Variants of a minibinder against ribosomal protein bL12c

The target is large ribosomal subunit protein bL12c, and the binder is a helical miniprotein of 94 residues.

Target sequence: MSEKINQIVEELKTLTLLEASELVAAIEETFGVDASASTGGGVVMAVAPAAAEEVEEKTEFTVMLDEVPADKKIAVLKVVRTLTGLGLKEAKELVESTPKMVQEGLGKDAAEDAKKQIEDAGGKVSLT

Starting binder sequence: RMWLLRRSFRRAARRLRRRQPRFGYYVDRFMEFLDRYPGEFPSEDAYIQAIFDDFVRRKEAGASEEEEDFILLFAWNLQEELEEELRELEAALQ

Structure prediction before any mutation:
Amino acid sequence: MSEKINQIVEELKTLTLLEASELVAAIEETFGVDASASTGGGVVMAVAPAAAEEVEEKTEFTVMLDEVPADKKIAVLKVVRTLTGLGLKEAKELVESTPKMVQEGLGKDAAEDAKKQIEDAGGKVSLT
Amino acid sequence: RMWLLRRSFRRAARRLRRRQPRFGYYVDRFMEFLDRYPGEFPSEDAYIQAIFDDFVRRKEAGASEEEEDFILLFAWNLQEELEEELRELEAALQ
Repeated sequence: MSEKINQIVEELKTLTLLEASELVAAIEETFGVDASASTGGGVVMAVAPAAAEEVEEKTEFTVMLDEVPADKKIAVLKVVRTLTGLGLKEAKELVESTPKMVQEGLGKDAAEDAKKQIEDAGGKVSLT
Repeated sequence: RMWLLRRSFRRAARRLRRRQPRFGYYVDRFMEFLDRYPGEFPSEDAYIQAIFDDFVRRKEAGASEEEEDFILLFAWNLQEELEEELRELEAALQ
């Protein structure tokens, strides 16, 4: 085991709770990821800085929830909560106020995946 | 303000039990949860989310997909009853 790694571990043990919190925030900022369980695997950062590899005319898509059948509201609610990380109240309002934007600024593959998940749950979706 | 939210939750749960007896089991578990964790949650969303998560965690076999759907349906309907209770409370204070 590297002596450098051992020294880093010892320094971490001496941090206050506040300093540890600041370190976590700095790591998240530096690497562009949420250190907590990533909310819905929405980490597509390999897409963003890699030179606009989305060579399509559209590089950003908005997922619109157009309609939710009454008997599918719970199924669509589950998917919306997973995709957006919204609380129950906010997700319920989104599903009840269709047509409504679910997500924006997604790359093509991410947008199509979100659309498929919502459609599989029974919602009607548009990409714009 | 916390105490009014808890009171509104109890009233909403009792109304839900009367209107839709199918939720009786979950209403009873929700009432037990409120007794166990007084004042820990700052908002209605926090209460509802905590109940959903706590109930799923406590099932020994893990909640099935159908059970999760039913718990979400319970939480959805409880939220609607709570909103009605809060509207009534606001009206009474004017």

The site is mostly helical, with target Ile74, Leu77, Leu88 and Val95 forming a hydrophobic surface among the positive charges of target Lys73, Lys78, Arg81, Lys89 and Lys92. Target Glu90, Glu93 and Glu96 add negative charge nearby. The binder meets this surface with helices 3 and 4. All structures and outcomes here are computed predictions, and none has been tested experimentally. Each variant is made from, and compared with, the best design so far, called the working design. Mutations are always in the binder.

1. The first variant combines Glu68Leu and Leu72Ser in helix 4. Glu68 has no stable contact with the target, while Leu72 rests against target Ile74, Leu77 and Lys78. For this variant, the predicted binding affinity declines. No reliable bound arrangement emerges. A small, polar serine would plausibly leave the hydrophobic patch uncovered, but the effects of the two mutations cannot be separated.

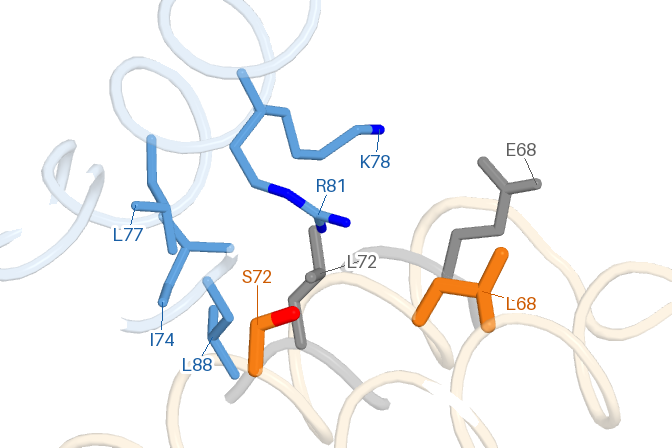
Leu72Ser and Glu68Leu, with old side chains in gray, new ones in orange, and target Ile74, Leu77, Lys78, Arg81 and Leu88 in blue. Dashes in these pictures mark polar contacts in a single prediction; the discussion ignores those that don't recur across predictions.

2. Asp69Gln changes a helix 4 residue that lies against target Ile74 and forms a salt bridge with target Lys78. With this mutation, the binder is predicted to bind more loosely, and its placement becomes uncertain. The starting interface may depend on that charge pair, or may accommodate the longer glutamine poorly.

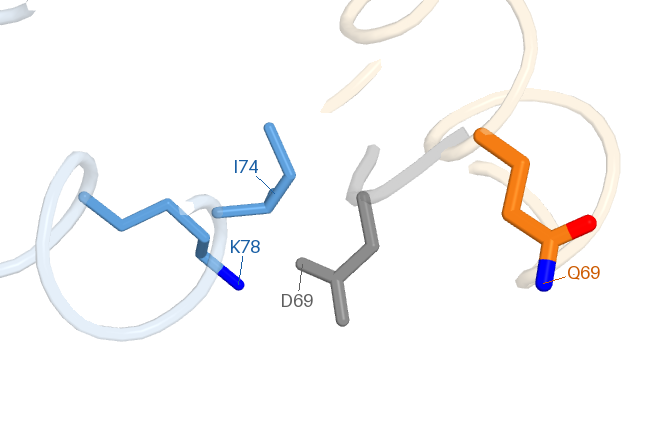
Asp69Gln laid onto the earlier design's pose, beside target Ile74 and Lys78.

3. Leu72Asp replaces the leucine that covers target Ile74, Leu77 and Lys78. The variant shows much poorer predicted binding and cannot be placed with confidence. Even with a lysine nearby, a carboxylate is costly to strip of water against nonpolar side chains, which suggests that this position needs hydrophobic bulk.

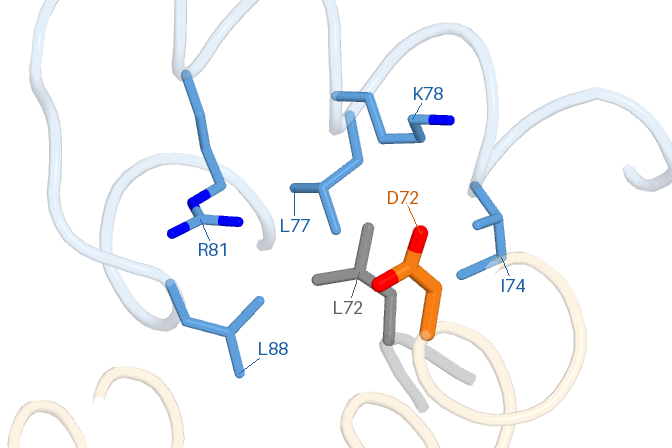
Leu72Asp laid onto the earlier design's pose, with target Ile74, Leu77, Lys78, Arg81 and Leu88.

4. Glu68Trp and Asp69Phe exchange neighboring acids for aromatic rings. Of the two, only Asp69 steadily engages the target, at Ile74 and Lys78. For this variant, the computed affinity declines sharply. There is no dependable complex to inspect, but added bulk and the loss of both negative charges near target Lys78 could each contribute.

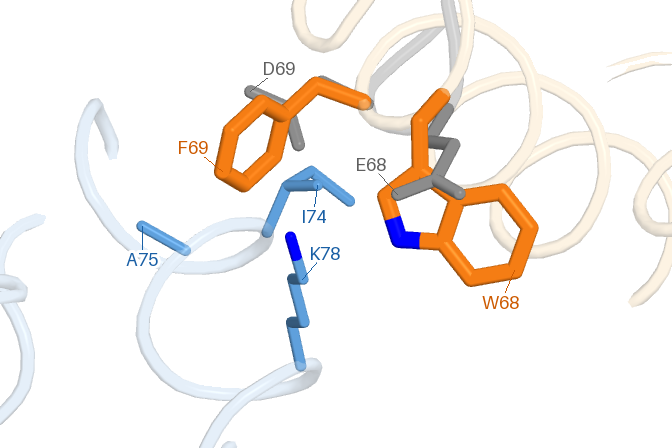
Asp69Phe and Glu68Trp near target Ile74, Ala75 and Lys78.

5. Glu68Lys reverses the charge of a residue with no regular partner on the target. Once it is made, the binder is expected to bind more loosely. The bound geometry is uncertain, though repulsion from nearby target Lys78 is a reasonable guess. The starting sequence remains the working design.

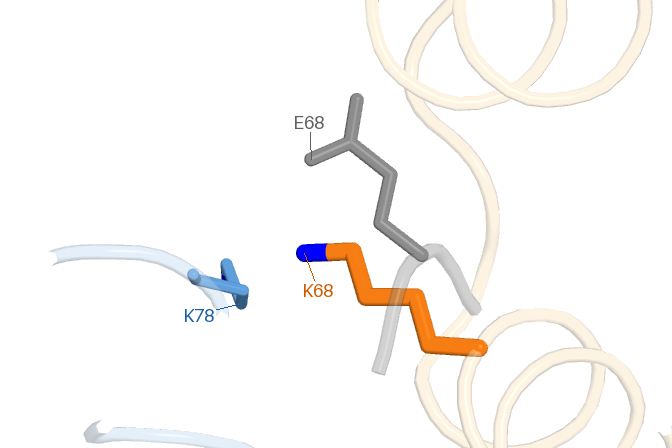
Glu68Lys laid onto the earlier design's pose, with target Lys78.

6. Gln79Met and Glu80Asp lie farther along helix 4. Gln79 only grazes target Lys89 and Lys92, while Glu80 leans on and forms a salt bridge with target Lys92, close to the like charge of target Glu96. The variant shows better predicted binding, and both mutations enter the working design. Met79 packs against target Leu88, Lys89 and Lys92, and Asp80 keeps the bridge. Binder Gln49 also reaches target Leu88, and binder Trp76 gains a hydrogen bond to target Glu96. Flexible, nonpolar methionine probably suits the leucine and the lysines' hydrocarbon stems, although neither mutation is tested alone.

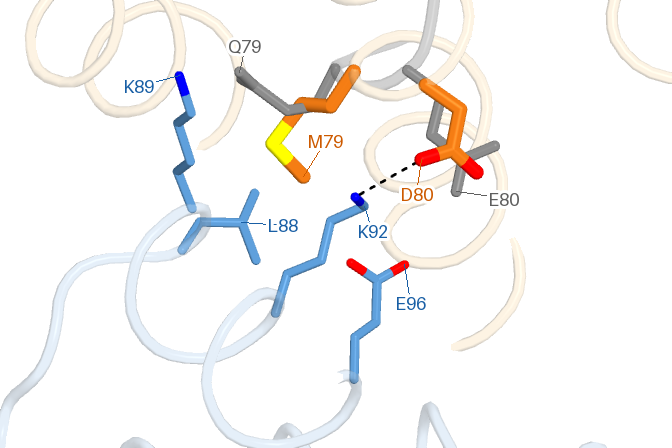
Gln79Met and Glu80Asp with target Leu88, Lys89, Lys92 and Glu96.

7. Glu60Thr alters a helix 3 residue that makes no lasting contact with the target. For this variant, the predicted affinity improves greatly, and the mutation is carried forward. Thr60 makes no lasting contact either, but the binder shifts. Its Ile48 and Gln49 now meet target Lys89, and its Asp53 meets target Gly87. Binder Asp45 is no longer close to target Glu90, while binder Glu44 loses its bridge to target Lys89 and Gln49 leaves target Leu88. Better seating of helix 3 may explain the gain, but how threonine brings it about is unclear.

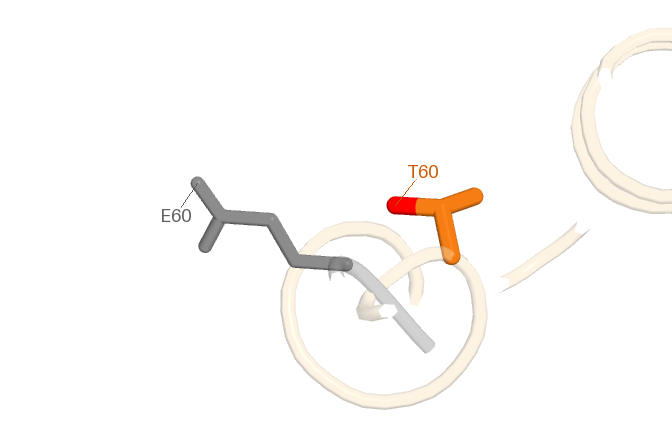
Glu60Thr, with the old binder laid onto the new pose and no target residue near enough to draw.

8. Gly24Ala, off the interface in helix 2, comes with Asp45Glu in helix 3, where the aspartate now forms a salt bridge with target Lys89. With both in place, the binder is predicted to bind about as before, and neither is kept. Glu45 only brushes that lysine, while binder Gln49 gains a hydrogen bond to target Glu90, perhaps offsetting the lost bridge.

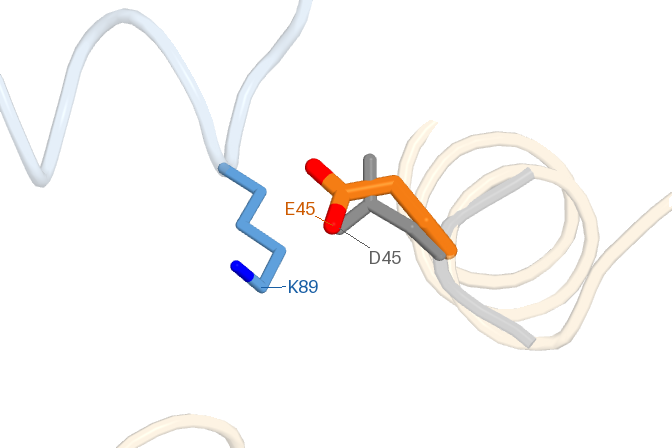
Asp45Glu beside target Lys89.

9. Asp45Trp and Gln49Asn replace the same aspartate and a glutamine that lies against target Lys89 and Glu90. The variant shows poorer modelled binding. Trp45 rests on the lysine, Asn49 scarcely reaches either residue, and binder Glu83 picks up a bridge to target Lys89. The shorter reach at 49, the lost charge at 45, or both may be responsible.

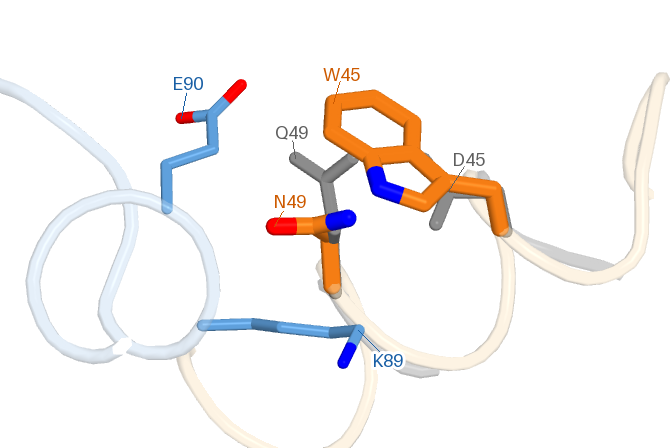
Gln49Asn and Asp45Trp with target Lys89 and Glu90.

10. Arg1Ser changes the binder's first residue, in a loop with no consistent target contact. For this variant, the computed affinity improves, and Ser1 joins the working design. The serine has no consistent partner either, so the contacts do not explain the gain.

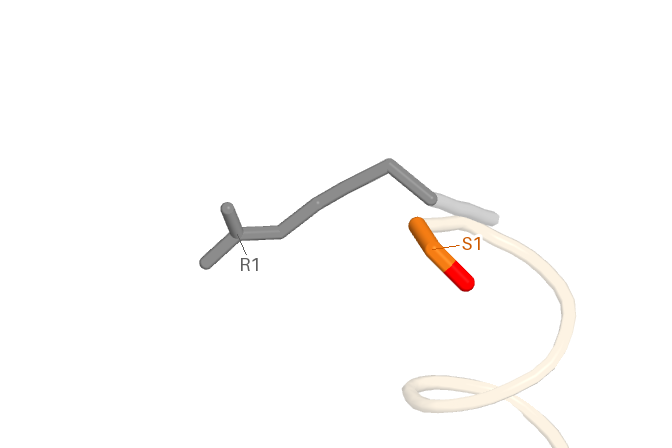
Arg1Ser, with no target residue close enough to show.

11. Trp3Tyr puts a smaller aromatic ring at a helix 1 position outside the interface. With this change, the binder is expected to hold the target much as before. Tyr3 also stays out of the interface, which probably accounts for the indifference, and tryptophan is retained.

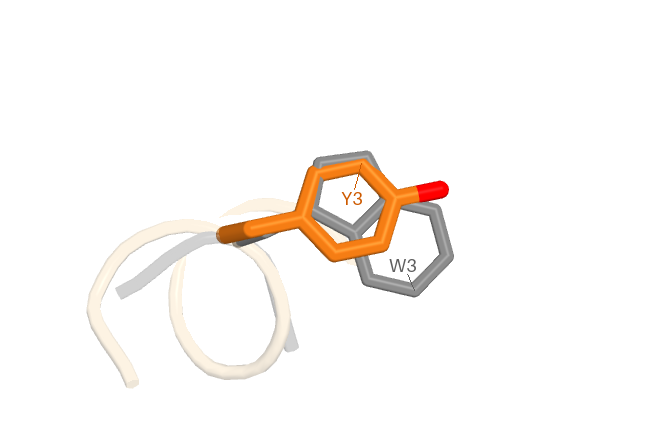
Trp3Tyr, with no target residue within drawing range.

12. Asp69Asn neutralizes the side chain that touches target Ile74 and pairs with target Lys78. The variant shows essentially unchanged predicted binding and is not kept. Asn69 stays on the isoleucine and hydrogen-bonds to the lysine, while binder Glu68 takes over the salt bridge. That compensation may explain the tolerance. The contrast with Asp69Gln could reflect side-chain length or the mutations gained since.

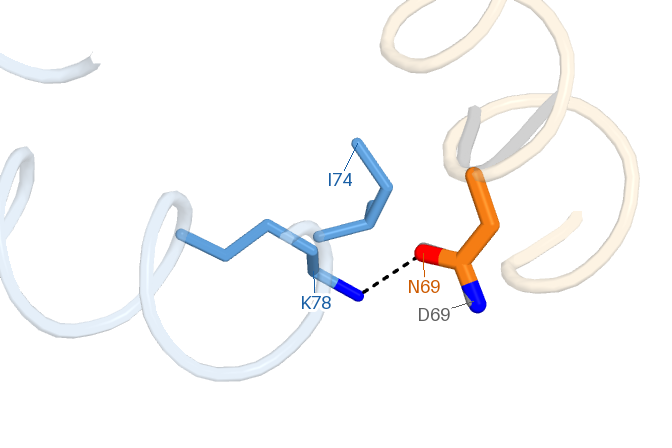
Asp69Asn beside target Ile74 and Lys78.

13. Asp45Glu, now alone, lengthens the acid that pairs with target Lys89. For this variant, the predicted affinity holds steady. Glu45 preserves the bridge but also approaches the like charge of target Glu93. Either acid appears to serve, and the working design keeps aspartate.

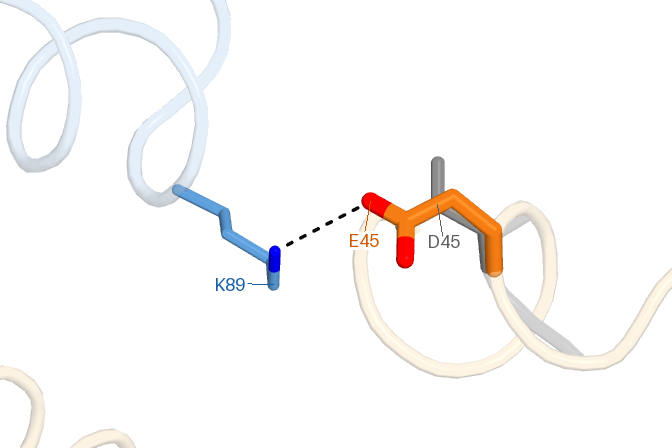
Asp45Glu and target Lys89.

14. Asp80Arg and Glu83Leu remove two acids from helix 4. Asp80 pairs with target Lys92 near target Glu96, and Glu83 sits near target Glu93. Once both are changed, the binder is modelled to bind more loosely. Arg80 and Leu83 only skim target Lys92, and binder Val56 loses contact with target Leu88. Replacing a salt bridge with two positive charges may outweigh any relief of repulsion between acids, though neither mutation is isolated.

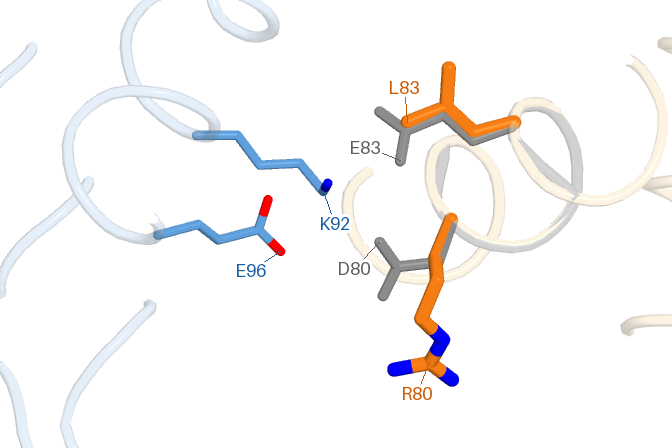
Asp80Arg and Glu83Leu with target Lys92 and Glu96.

15. Lys59Gln removes a positive charge from helix 3, at a position with no stable target partner. The variant shows about the same computed binding, so lysine stays. Gln59 likewise finds no partner, suggesting that this charge matters little to the interface.

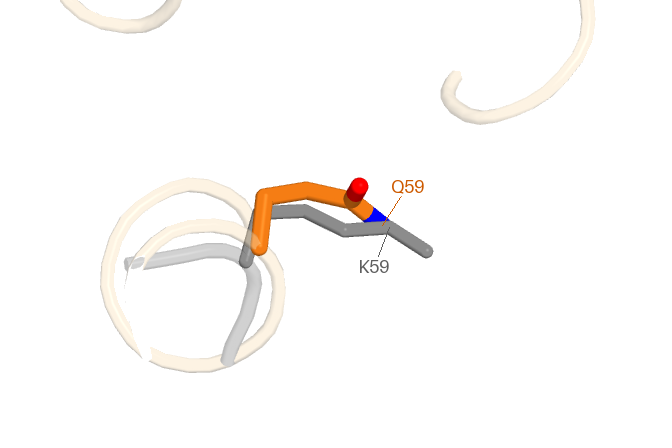
Lys59Gln, with no target residue near enough to appear.

16. Ser64Asp adds a negative charge at a loop residue that does not steadily engage the target. With aspartate there, the binder is predicted to bind much as before, and serine is retained. Asp64 forms no lasting contact, presumably because it is not placed to pair with the target's lysines.

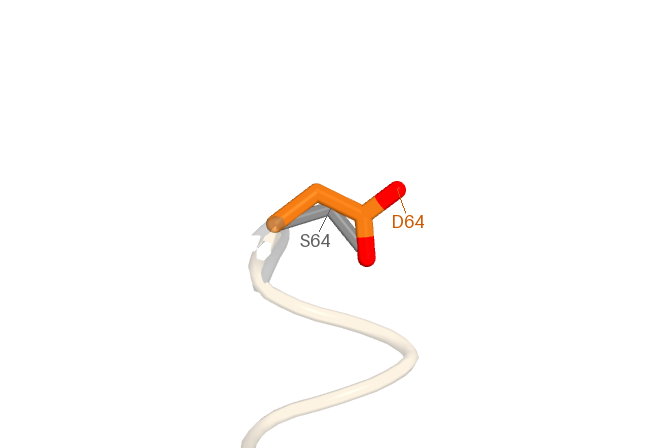
Ser64Asp, with no target residue close enough to draw.

17. Val56Met in helix 3 accompanies Trp76His in helix 4. Val56 touches target Leu88, while Trp76 spreads across target Lys73, Ile74, Leu77, Lys92, Val95 and Glu96. For this variant, the predicted affinity declines. His76 retains only target Ile74 and Lys92, and Met56 grazes target Arg81 and Leu88. Binder Phe52 and Leu72 gain contact with target Leu88 and Leu77, respectively, while binder Asp69 leaves target Ile74. The smaller, more polar ring is a likely cause, but Met56 may share responsibility.

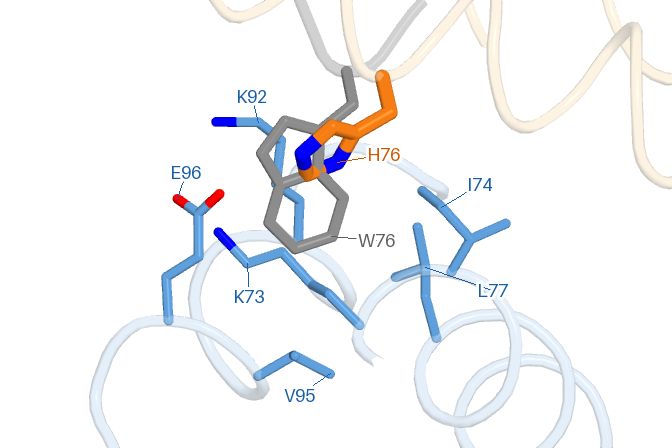
Trp76His among target Lys73, Ile74, Leu77, Lys92, Val95 and Glu96.

18. Met79Tyr replaces the methionine lying against target Leu88, Lys89 and Lys92. With tyrosine in place, the binder is expected to bind more loosely. Tyr79 keeps both lysines and adds a hydrogen bond to target Glu93. However, it and binder Val56 lose target Leu88, which binder Phe52 now touches. The rigid ring seems to fit around that leucine less well than methionine does.

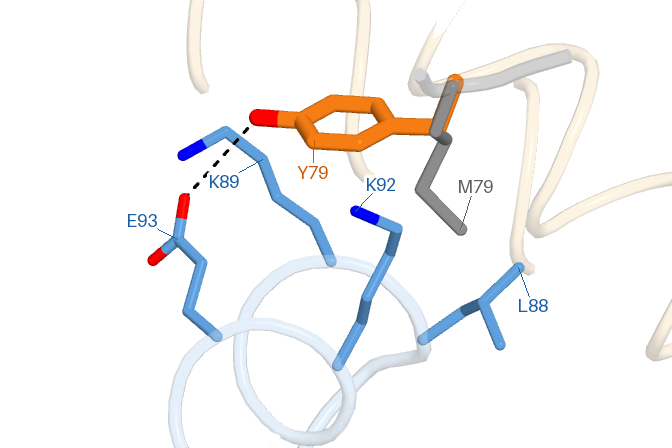
Met79Tyr with target Leu88, Lys89, Lys92 and Glu93.

19. Asp69Leu puts a nonpolar side chain where aspartate contacts target Ile74 and Lys78. The variant shows roughly unchanged predicted binding and is not carried forward. Leu69 stays on the isoleucine, binder Glu68 packs against and pairs with the lysine, and binder Val56 loses target Leu88. As with asparagine, the neighboring acid appears to cover for the missing charge.

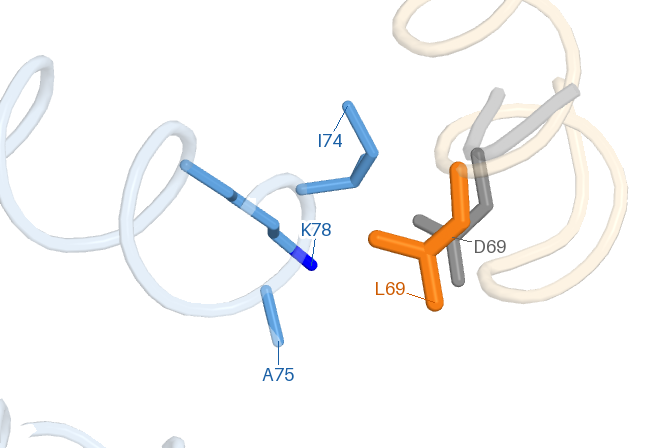
Asp69Leu near target Ile74, Ala75 and Lys78.

The best design overall carries Arg1Ser, Glu60Thr, Gln79Met and Glu80Asp. It is predicted to bind far better than the start, and its interface is modelled with confidence.

Final binder sequence: SMWLLRRSFRRAARRLRRRQPRFGYYVDRFMEFLDRYPGEFPSEDAYIQAIFDDFVRRKTAGASEEEEDFILLFAWNLMDELEEELRELEAALQ

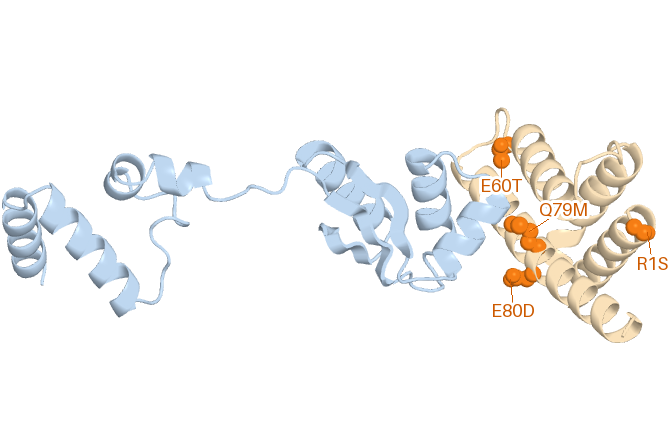
The final complex, with the target in pale blue, the binder in pale orange and side chains that differ from the start as orange spheres.

Against this target, the predictions favor a hydrophobic face on binder helix 4. Leu72 and Leu73 cover target Ile74, a broad aromatic ring at 76 reaches from there to target Val95, and flexible Met79 meets target Leu88 and the neighboring lysines. Helix 3 extends the interface, with Ile48 and Gln49 against target Lys89, Asp53 hydrogen-bonded to the backbone of target Leu88, and Val56 against that leucine.

Around this core, they favor acids facing the target's lysines: Asp or Glu at 45 for Lys89, Asp80 for Lys92, and Glu65 with Asp69 for Lys78. In the improved binder, position 69 also accepts asparagine or leucine, with Glu68 supplying the charge. Thr60 and Ser1 are favored too, although neither steadily touches the target.

The predictions argue against an acid at binder position 72, lysine at 68 and tyrosine at 79. On the weaker evidence of paired mutations, they also disfavor serine at 72, aromatic rings at both 68 and 69, tryptophan at 45 with a shortened 49, a smaller ring at 76 and a positive charge at 80.